# Fitting a minibinder to a Bradyrhizobium DnaA-domain protein

The target was a Bradyrhizobium protein containing a domain like the C-terminal domain of DnaA, the chromosomal replication initiator. Its binding site combined a largely hydrophobic helical surface, loops with exposed backbone, and a basic edge rich in lysine and arginine.

Target sequence: MSGTIEAPGGRLGSIISELAQWASPDLINLSHAIIEMVERRGSAKQPSLKQIKEAVAAVAGVSVEDLSSERRDRDVKRPRKVAMALCKHMTLAGYRRIGKAFERDLTAAQRACRQLEPLIAFAGKTMSPDAAIGDWARLMLANYEHIVGAD

Starting minibinder, 86 residues long: MEEKAREALRRLKGFRELLREEGVDENDELVKKIQVSILYLKAYLKGGSSDSYDDKILRNVASFLINNMDDLADEVYEVVREYRSQ

Predicted complex (target, then binder):
């Protein structure tokens, strides 16, 4: 009996059914992301994008300014993508706002976040609900090549 | 908390209309996020106070949205400002 359907009249089920009518995987994914965020972190205030940038820069040994710069070397490029993916995973910020935080356009932010979805999923299976941003960043950087690839 | 949720819902509906008035694409992720948030708050406001999984999640989502409403508002106003300057 896999795939137990939400009970008739369930309020989450009603939301999912309405989103399914839009035939938009982005809306369904966004709904799941909100539920996951709440299940892991409760109703707490989300971190700021600046806090995420600072934490990732510290772990990677680069400056916060490097994450917004035009540098494309591995030592900056991977932490930048990790930071963008964490912004998407840990906050309500959309790709436009994330892109601006890294001096990138919406499309670049979306591409980076999509590329790192498997790495976020891997880290999520390992990280406790209370894990610090730096712990996420450390795990993701250590497993970047294994899960995302060399570039 | 119901009063704060009703206020948050009114704000989200206002944000949705503001973005529509400025011509923001309905496929924009911010517009989608607002629509999803409206659905969650409506569901919460219709609900009971049971200990069911669905009710607990809806309460926590509503609280999360309330606690982060100002961040969402900042993003809406930033987008509106950008559209008005084009």
């Amino acid at each position: 009996m896999s795939g137990t359907i939400e009970a008739p009249g369930g309020r989450l089920g009603s939301i999912i059914s309405e989103l399914a009518q839009w035939a938009s995987p982005d809306l369904i994914n966004l709904s799941h992301a909100i539920i996951e965020m709440v299940e892991r972190r409760g109703s707490a205030k989300q971190p700021s994008l600046k806090q995420i940038k600072e934490a990732v820069a510290a772990v990677a040994g680069v400056s916060v300014e490097d994450l917004s710069s035009e540098r494309r070397d591995r030592d900056v490029k991977r932490p930048r993508k990790v930071a963008m993916a964490l912004c998407k995973h840990m906050t309500l910020a959309g790709y436009r706002r994330i892109g601006k935080a890294f001096e990138r356009d919406l499309t670049a932010a979306q591409r980076a976040c999509r590329q790192l979805e498997p790495l976020i999923a891997f880290a999520g299976k390992t990280m406790s609900p209370d894990a610090a941003i730096g712990d996420w960043a450390r795990l993701m950087l250590a497993n970047y090549e294994h899960i995302v690839g060399a570039d | 908390m119901e009063e704060k949720a009703r206020e948050a819902l009114r704000r989200l509906k206002g944000f949705r209309e503001l973005l529509r008035e400025e011509g923001v694409d309905e496929n924009d992720e911010l517009v989608k996020k607002i629509q999803v948030s409206i659905l969650y708050l409506k569901a919460y406001l219709k609900g009971g106070s049971s200990d069911s999984y669905d009710d607990k999640i809806l309460r926590n989502v509503a609280s999360f949205l309330i606690n982060n409403m100002d961040d969402l508002a900042d993003e809406v106003y930033e987008v509106v400002r950008e559209y008005r300057s084009q």

The binder met this site mainly with its second and third helices. Each step below applied one or more mutations to the working design, meaning the best binder so far, and was judged against it. All structures and changes in binding were computed predictions, and none was checked by experiment.

## The hydrophobic face and its borders

The first variant, combining Leu39Gly, Phe64Leu and Glu75Ile, was predicted to be far less able to bind. It had no reliable pose, so only the old contacts offered clues. Leu39 in helix 2 had rested on target Ile15, Glu18 and Leu19. In helix 3, Phe64 had covered target Met37, Val38 and Leu92, and Glu75 had hydrogen-bonded to the backbone of target Gly94. Shrinking the hydrophobic side chains or losing that bond could each have hurt.

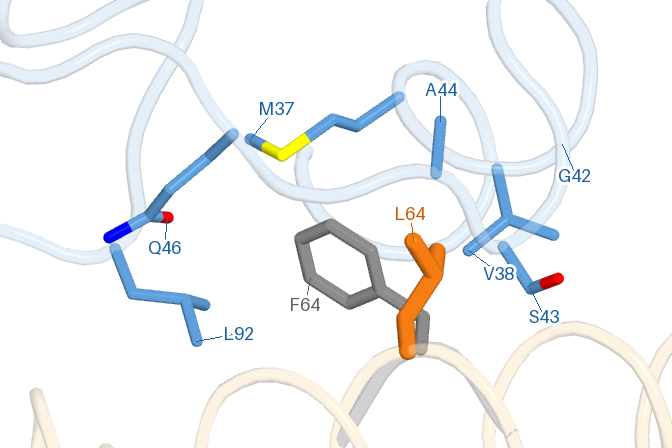
Phe64Leu, overlaid on the earlier pose near target Met37, Val38 and Leu92, with the old side chain gray, the new one orange and target residues blue. Here and below, any dashes link polar atoms that lie close in one sampled model; the description keeps to bonds found in a majority of the models.

Ile57Trp, in helix 3, bound much more weakly in the model. The isoleucine had nestled among target Leu12, Ile35 and Glu39. The variant could not be placed with confidence, plausibly because an indole ring was too big for that space.

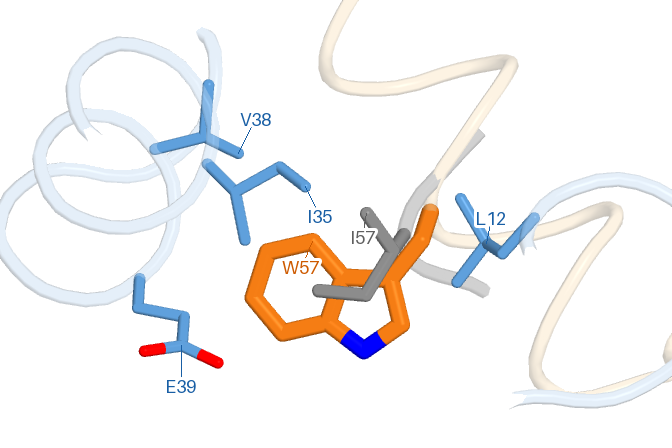
Ile57Trp among target Leu12, Ile35, Val38 and Glu39.

Glu29Ala, Asn60Ser and Val61Ile together left a far weaker predicted binder with no dependable pose. Binder Glu29 had formed a salt bridge with target Lys88, while Asn60 and Val61 had both leaned on target Val38. The effect of removing the charge could not be separated from that of reshaping the packing.

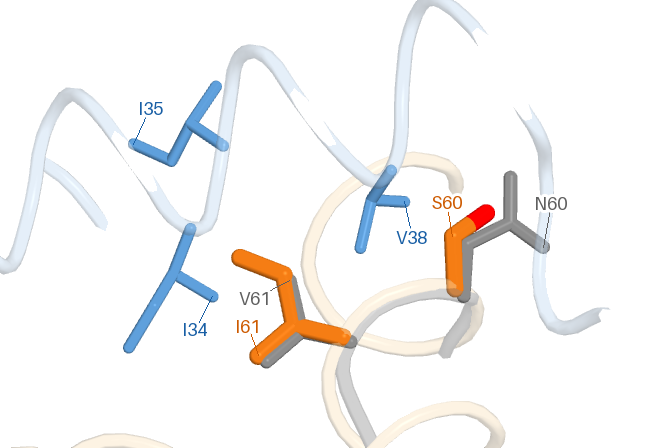
Val61Ile and Asn60Ser, overlaid on the earlier pose beside target Ile34, Ile35 and Val38.

With Asp54Leu, Asn60Ser and Glu78Gln, engagement was expected to be severely impaired, and the pose was uncertain. Binder Asp54 had hydrogen-bonded to the backbone of target Arg11 and Leu12, which a leucine side chain cannot do. Glutamine likewise could not keep Glu78's salt bridge to target Lys100, and serine offered target Val38 less surface.

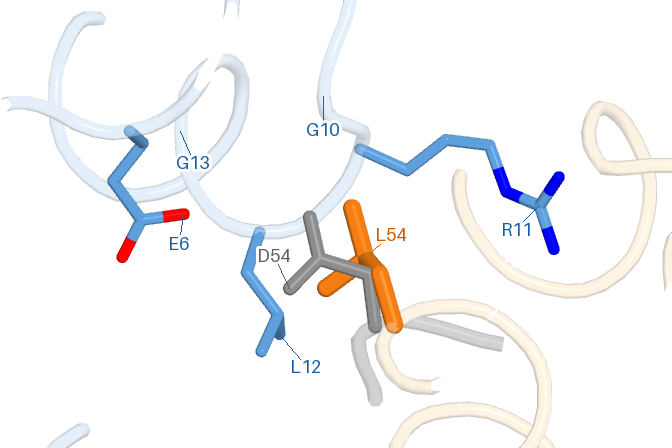
Asp54Leu, overlaid on the earlier pose near target Gly10, Arg11 and Leu12.

The computed outcome of Lys32Trp, Val36Ile and Leu58Asp was a large loss, with no clear binding mode. Binder Lys32 had paired with target Asp26, Val36 had touched target Leu27 and Ser31, and Leu58 had lain against target Arg11 and Leu12. Breaking a salt bridge and putting a charge beside a leucine were both plausible causes.

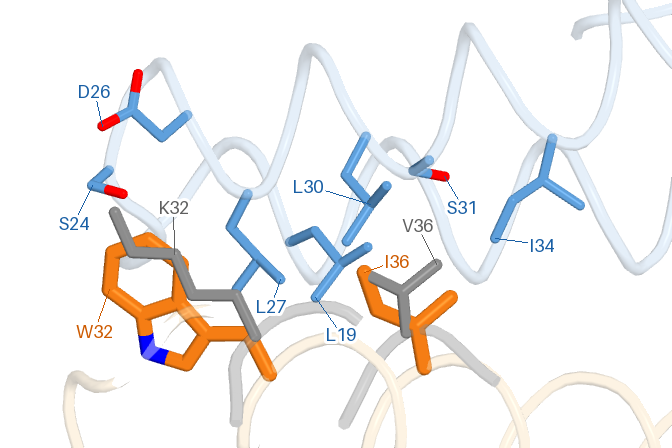
Lys32Trp and Val36Ile beside target Asp26, Leu27 and Ser31.

The Asp54Glu, Phe64Tyr and Asn67Asp variant was predicted to be less able to bind. Its placement was unresolved, but tyrosine added a hydroxyl to a ring that had faced target Met37, Val38 and Leu92. Aspartate also lacked the amide with which binder Asn67 had probably donated its hydrogen bond to the backbone of target Ser43.

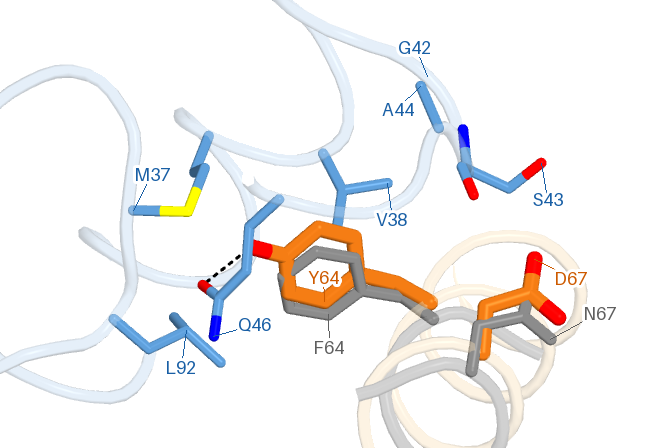
Phe64Tyr and Asn67Asp near target Met37, Val38, Ser43 and Leu92.

Tyr40Lys, in helix 2, bound far more weakly in the calculation. The tyrosine had sat against target Ile15 and Ile35 and hydrogen-bonded to target Ser31. No trustworthy pose emerged, and a flexible, charged side chain was probably a poor substitute for a ring between isoleucines. The starting sequence remained the working design.

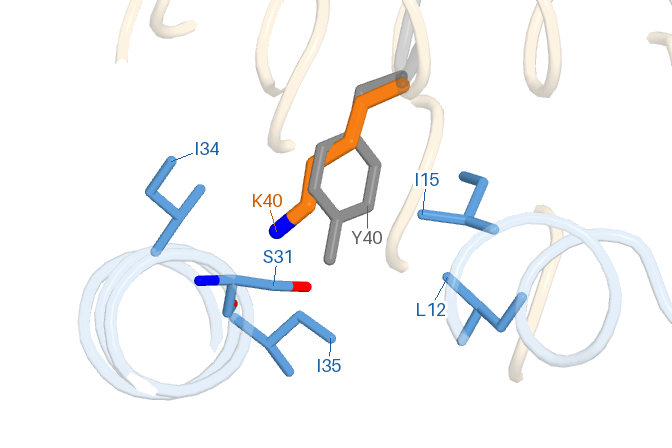
Tyr40Lys, overlaid on the earlier pose among target Ile15, Ser31 and Ile35.

## The basic edge and the face of helix 2

Glu78Asp, late in helix 3, left the design a stronger predicted binder. The shorter acid exchanged a salt bridge with target Lys100 for one with target Arg97, while binder Asp71 lost its backbone hydrogen bond to that arginine. The new pairing may have suited the basic edge better, and Asp78 joined the working design.

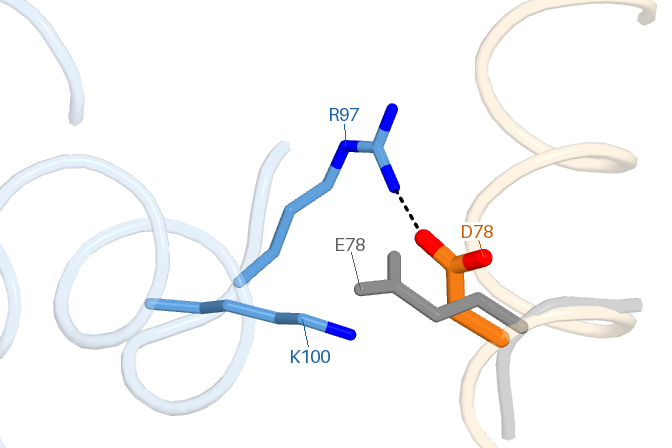
Glu78Asp with target Arg97 and Lys100.

On taking Lys32Phe, Lys33Leu and Val79Ala, the binder was expected to engage far less well. Its lysines had supplied the salt bridge to target Asp26 and a hydrogen bond to the backbone of target Leu92, and Val79 had touched target Arg96. The pose was unclear, but neither hydrophobic replacement could have done a lysine's polar work.

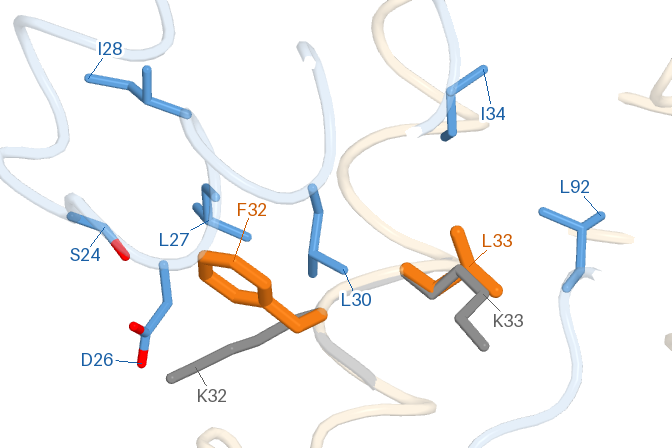
Lys32Phe and Lys33Leu, overlaid on the earlier pose near target Asp26, Leu30 and Leu92.

The modelled outcome of Tyr40Phe, Asp54Glu and Glu75Asp was an improvement, and all three were kept. Phe40 gave up hydrogen bonding to target Ser31 but retained its packing and also reached target Ile34. Glu54 stayed against target Leu12. Asp75 traded a hydrogen bond with target Gly94 for a salt bridge with target Arg97, which binder Asp78 relinquished in this model. Better hydrophobic fit or charge pairing may have helped, though no mutation could be credited alone.

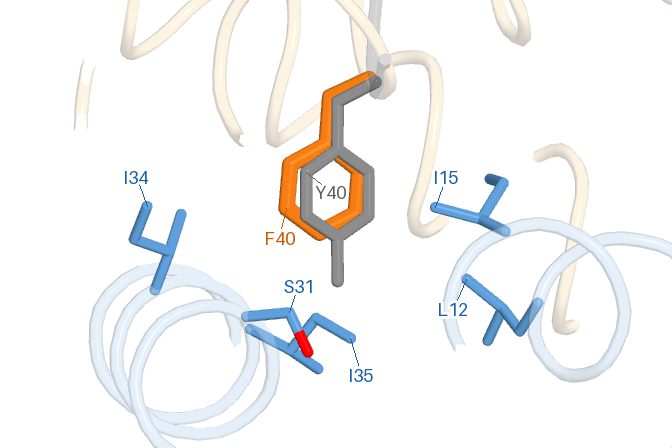
Tyr40Phe among target Ile15, Ser31, Ile34 and Ile35.

## Around the target's Gly94 loop

Glu29Leu, in helix 2, was predicted to leave the binder better able to bind, and it was carried forward. Leucine surrendered the salt bridge to target Lys88 and a hydrogen bond to target Tyr95, but packed against both, along with target Leu30 and Gly94. Nearby, binder Lys33 escaped a like-charge encounter with Lys88 and shifted its hydrogen bonding from the backbone of target Leu92 to that of Lys88 and Thr91. These gains apparently outweighed the losses, which included binder Asp28's salt bridge to target Arg96.

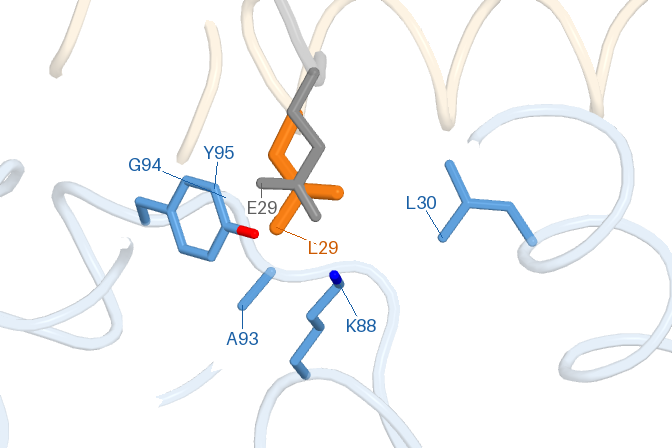
Glu29Leu beside target Leu30, Lys88, Gly94 and Tyr95.

The reversion Asp75Glu bound more weakly in the model. In the working design, Asp75 now lay against target Arg97 and hydrogen-bonded to the backbone of target Gly94. Glutamate instead formed a salt bridge with Arg97, and binder Asn67 lost a backbone hydrogen bond to target Lys45. The shorter acid seemed to fit better, although glutamate had reached Gly94 in earlier designs, so the contacts were only a partial explanation.

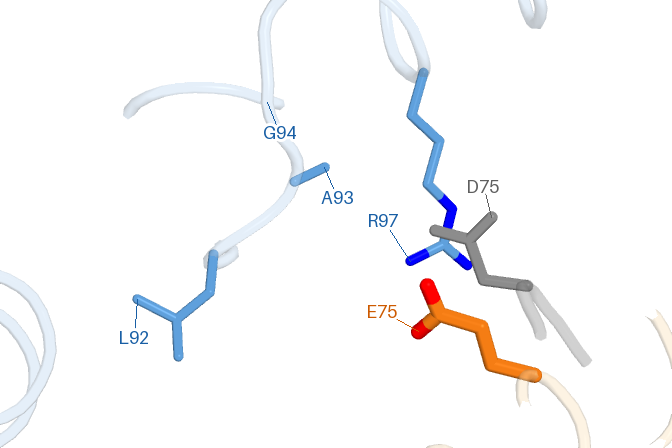
Asp75Glu near target Gly94 and Arg97.

Asn60Ala, Asp75Gln and Glu82Tyr left a much weaker predicted binder. Ala60 only grazed target Val38, Gln75 kept the bond to target Gly94 but carried no charge, and Tyr82 touched target Arg96 without the former salt bridge. Binder Leu65 also lost contact with target Leu92. Thinner packing and fewer acids at the basic edge may both have contributed.

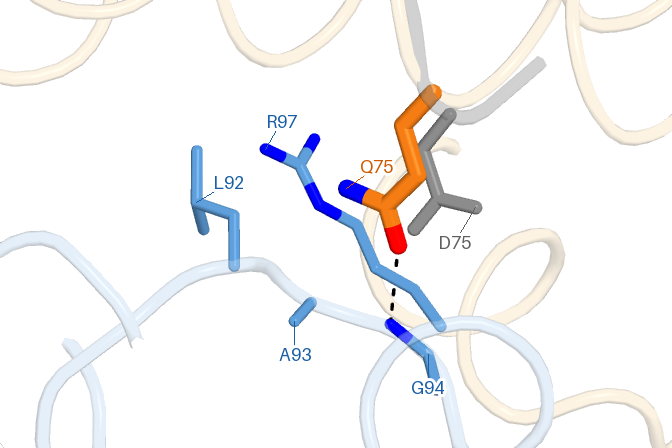
Asp75Gln beside target Ala93, Gly94 and Arg97.

## The target's Leu12 and Leu92 patches

With Leu39Ile, Glu54Lys and Leu65Trp, engagement was expected to suffer badly, and no convincing pose was found. The original residues had packed against target Glu18 and Leu19, Leu12, and Leu92, respectively. Altered branching, a positive charge near target Arg11 and the bulk of tryptophan were all possible causes.

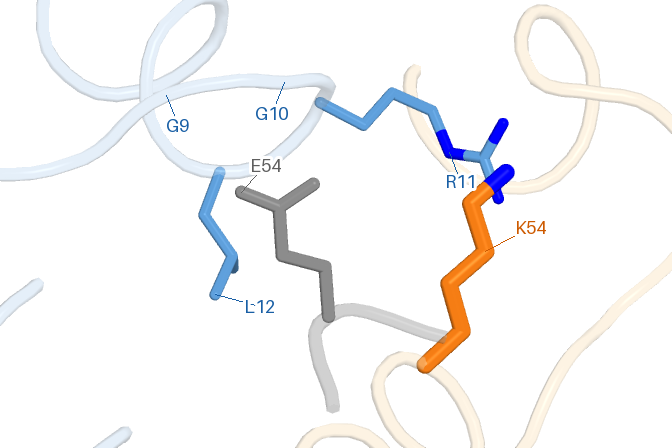
Glu54Lys, overlaid on the earlier pose near target Arg11 and Leu12.

The computed outcome of Leu58Met was a large loss. Methionine kept leucine's contacts with target Arg11 and Leu12 and even reached Ile15. Elsewhere in helix 3, however, Ile57 lost target Ile35 and Leu65 lost target Leu92. The longer side chain may have unsettled the helix, though the contacts did not fully explain so large a drop.

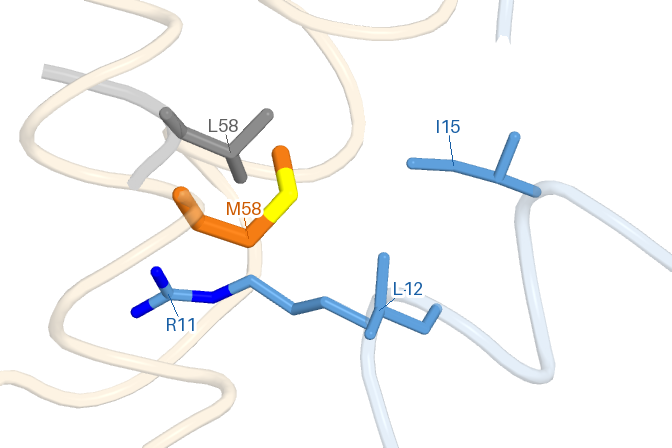
Leu58Met against target Arg11, Leu12 and Ile15.

Lys33Tyr was predicted to leave the binder far less able to bind. The lysine had lain along target Leu30 and Leu92 while hydrogen-bonding to the backbone of target Lys88, Thr91 and Ala93. Tyrosine touched only target Ile34, and binder Leu29 lost its hold on target Lys88, Gly94 and Tyr95. The lysine had probably anchored this end of helix 2.

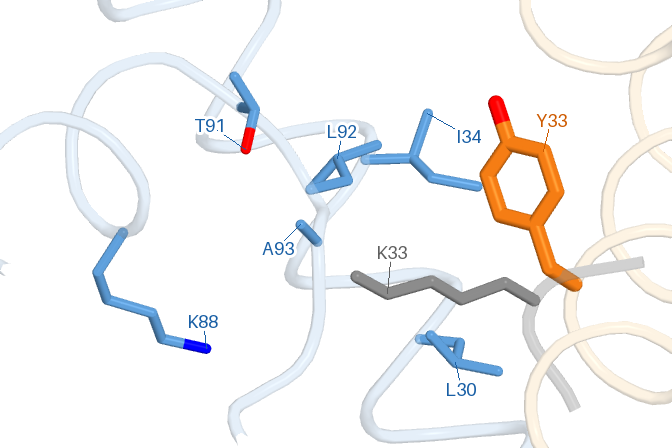
Lys33Tyr among target Ile34, Lys88, Thr91, Leu92 and Ala93.

All told, the Ala43Lys, Glu54Tyr and Leu58Val variant bound more weakly in the prediction. Binder position 43 left target Arg11 and Ile15 for Trp22, position 54 moved from target Leu12 to Ile15, Glu18 and Trp22, and Val58 made no lasting contact. These changes suggested a shifted pose whose new contacts did not make up for the old.

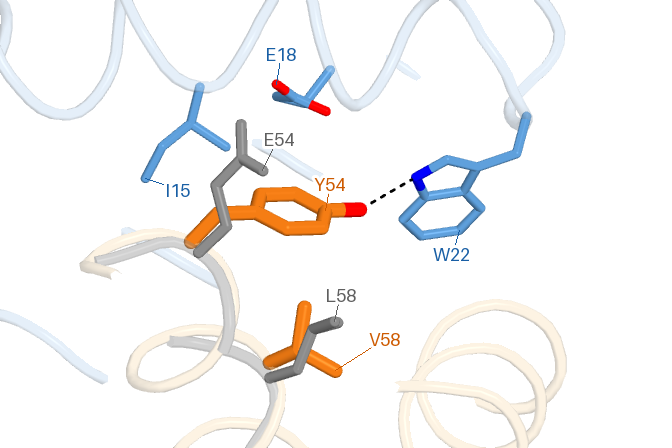
Glu54Tyr and Leu58Val near target Ile15, Glu18 and Trp22, with the old binder overlaid on the new pose.

Lys33Leu, this time alone, left a far weaker predicted binder. Like tyrosine, leucine reached only target Ile34, and binder Leu29 again lost packing, here with target Leu30, Lys88 and Gly94. An aromatic and an aliphatic replacement had now fared alike, pointing to a need for lysine's amino group, a natural partner for backbone carbonyls.

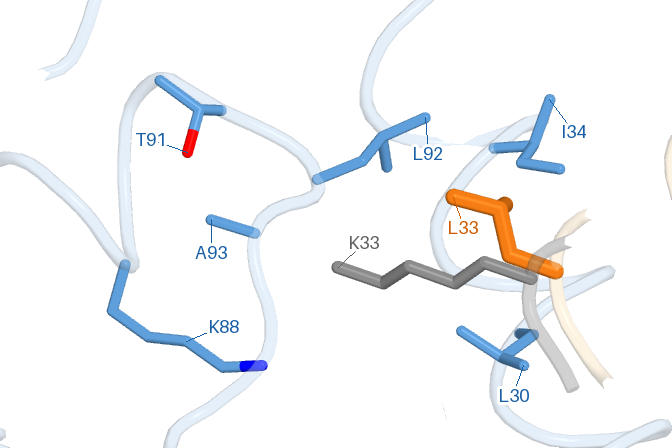
Lys33Leu among target Leu30, Ile34, Lys88 and Leu92.

## The whole interface

The best design carried Glu29Leu, Tyr40Phe, Asp54Glu, Glu75Asp and Glu78Asp, and was predicted to bind far better than the start.

Final sequence: MEEKAREALRRLKGFRELLREEGVDENDLLVKKIQVSILFLKAYLKGGSSDSYEDKILRNVASFLINNMDDLADDVYDVVREYRSQ

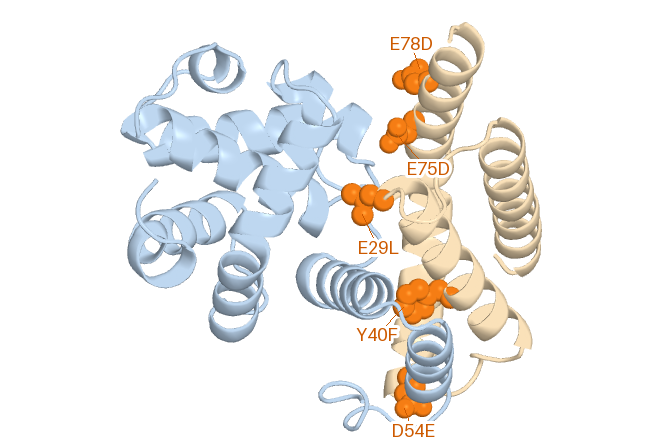
The final complex, with the target pale blue, the binder pale orange and side chains that differ from the start as orange spheres.

On the target's hydrophobic face, the predictions favored closely fitted side chains: an aromatic ring at binder position 40, isoleucine at 57 and leucine at 58. Lysine, tryptophan and methionine, respectively, were each heavily penalized there. Binder Val36, Leu39, Val61, Phe64 and Leu65 completed this surface, but were changed only in combinations, so their individual importance remained open.

Beside the target's Gly94 loop, the predictions favored leucine over glutamate at binder position 29, with Lys33 bonding to the target backbone. Hydrophobic replacements for that lysine were changes to avoid, even though one had helped just a helical turn away.

Facing target Arg96 and Arg97, they favored acids, with aspartate preferred to glutamate at binder positions 75 and 78 and Glu82 retained. Overall, the predictions favored a binder with a snug hydrophobic center, a lysine reaching into the loop and short acidic side chains along the basic edge.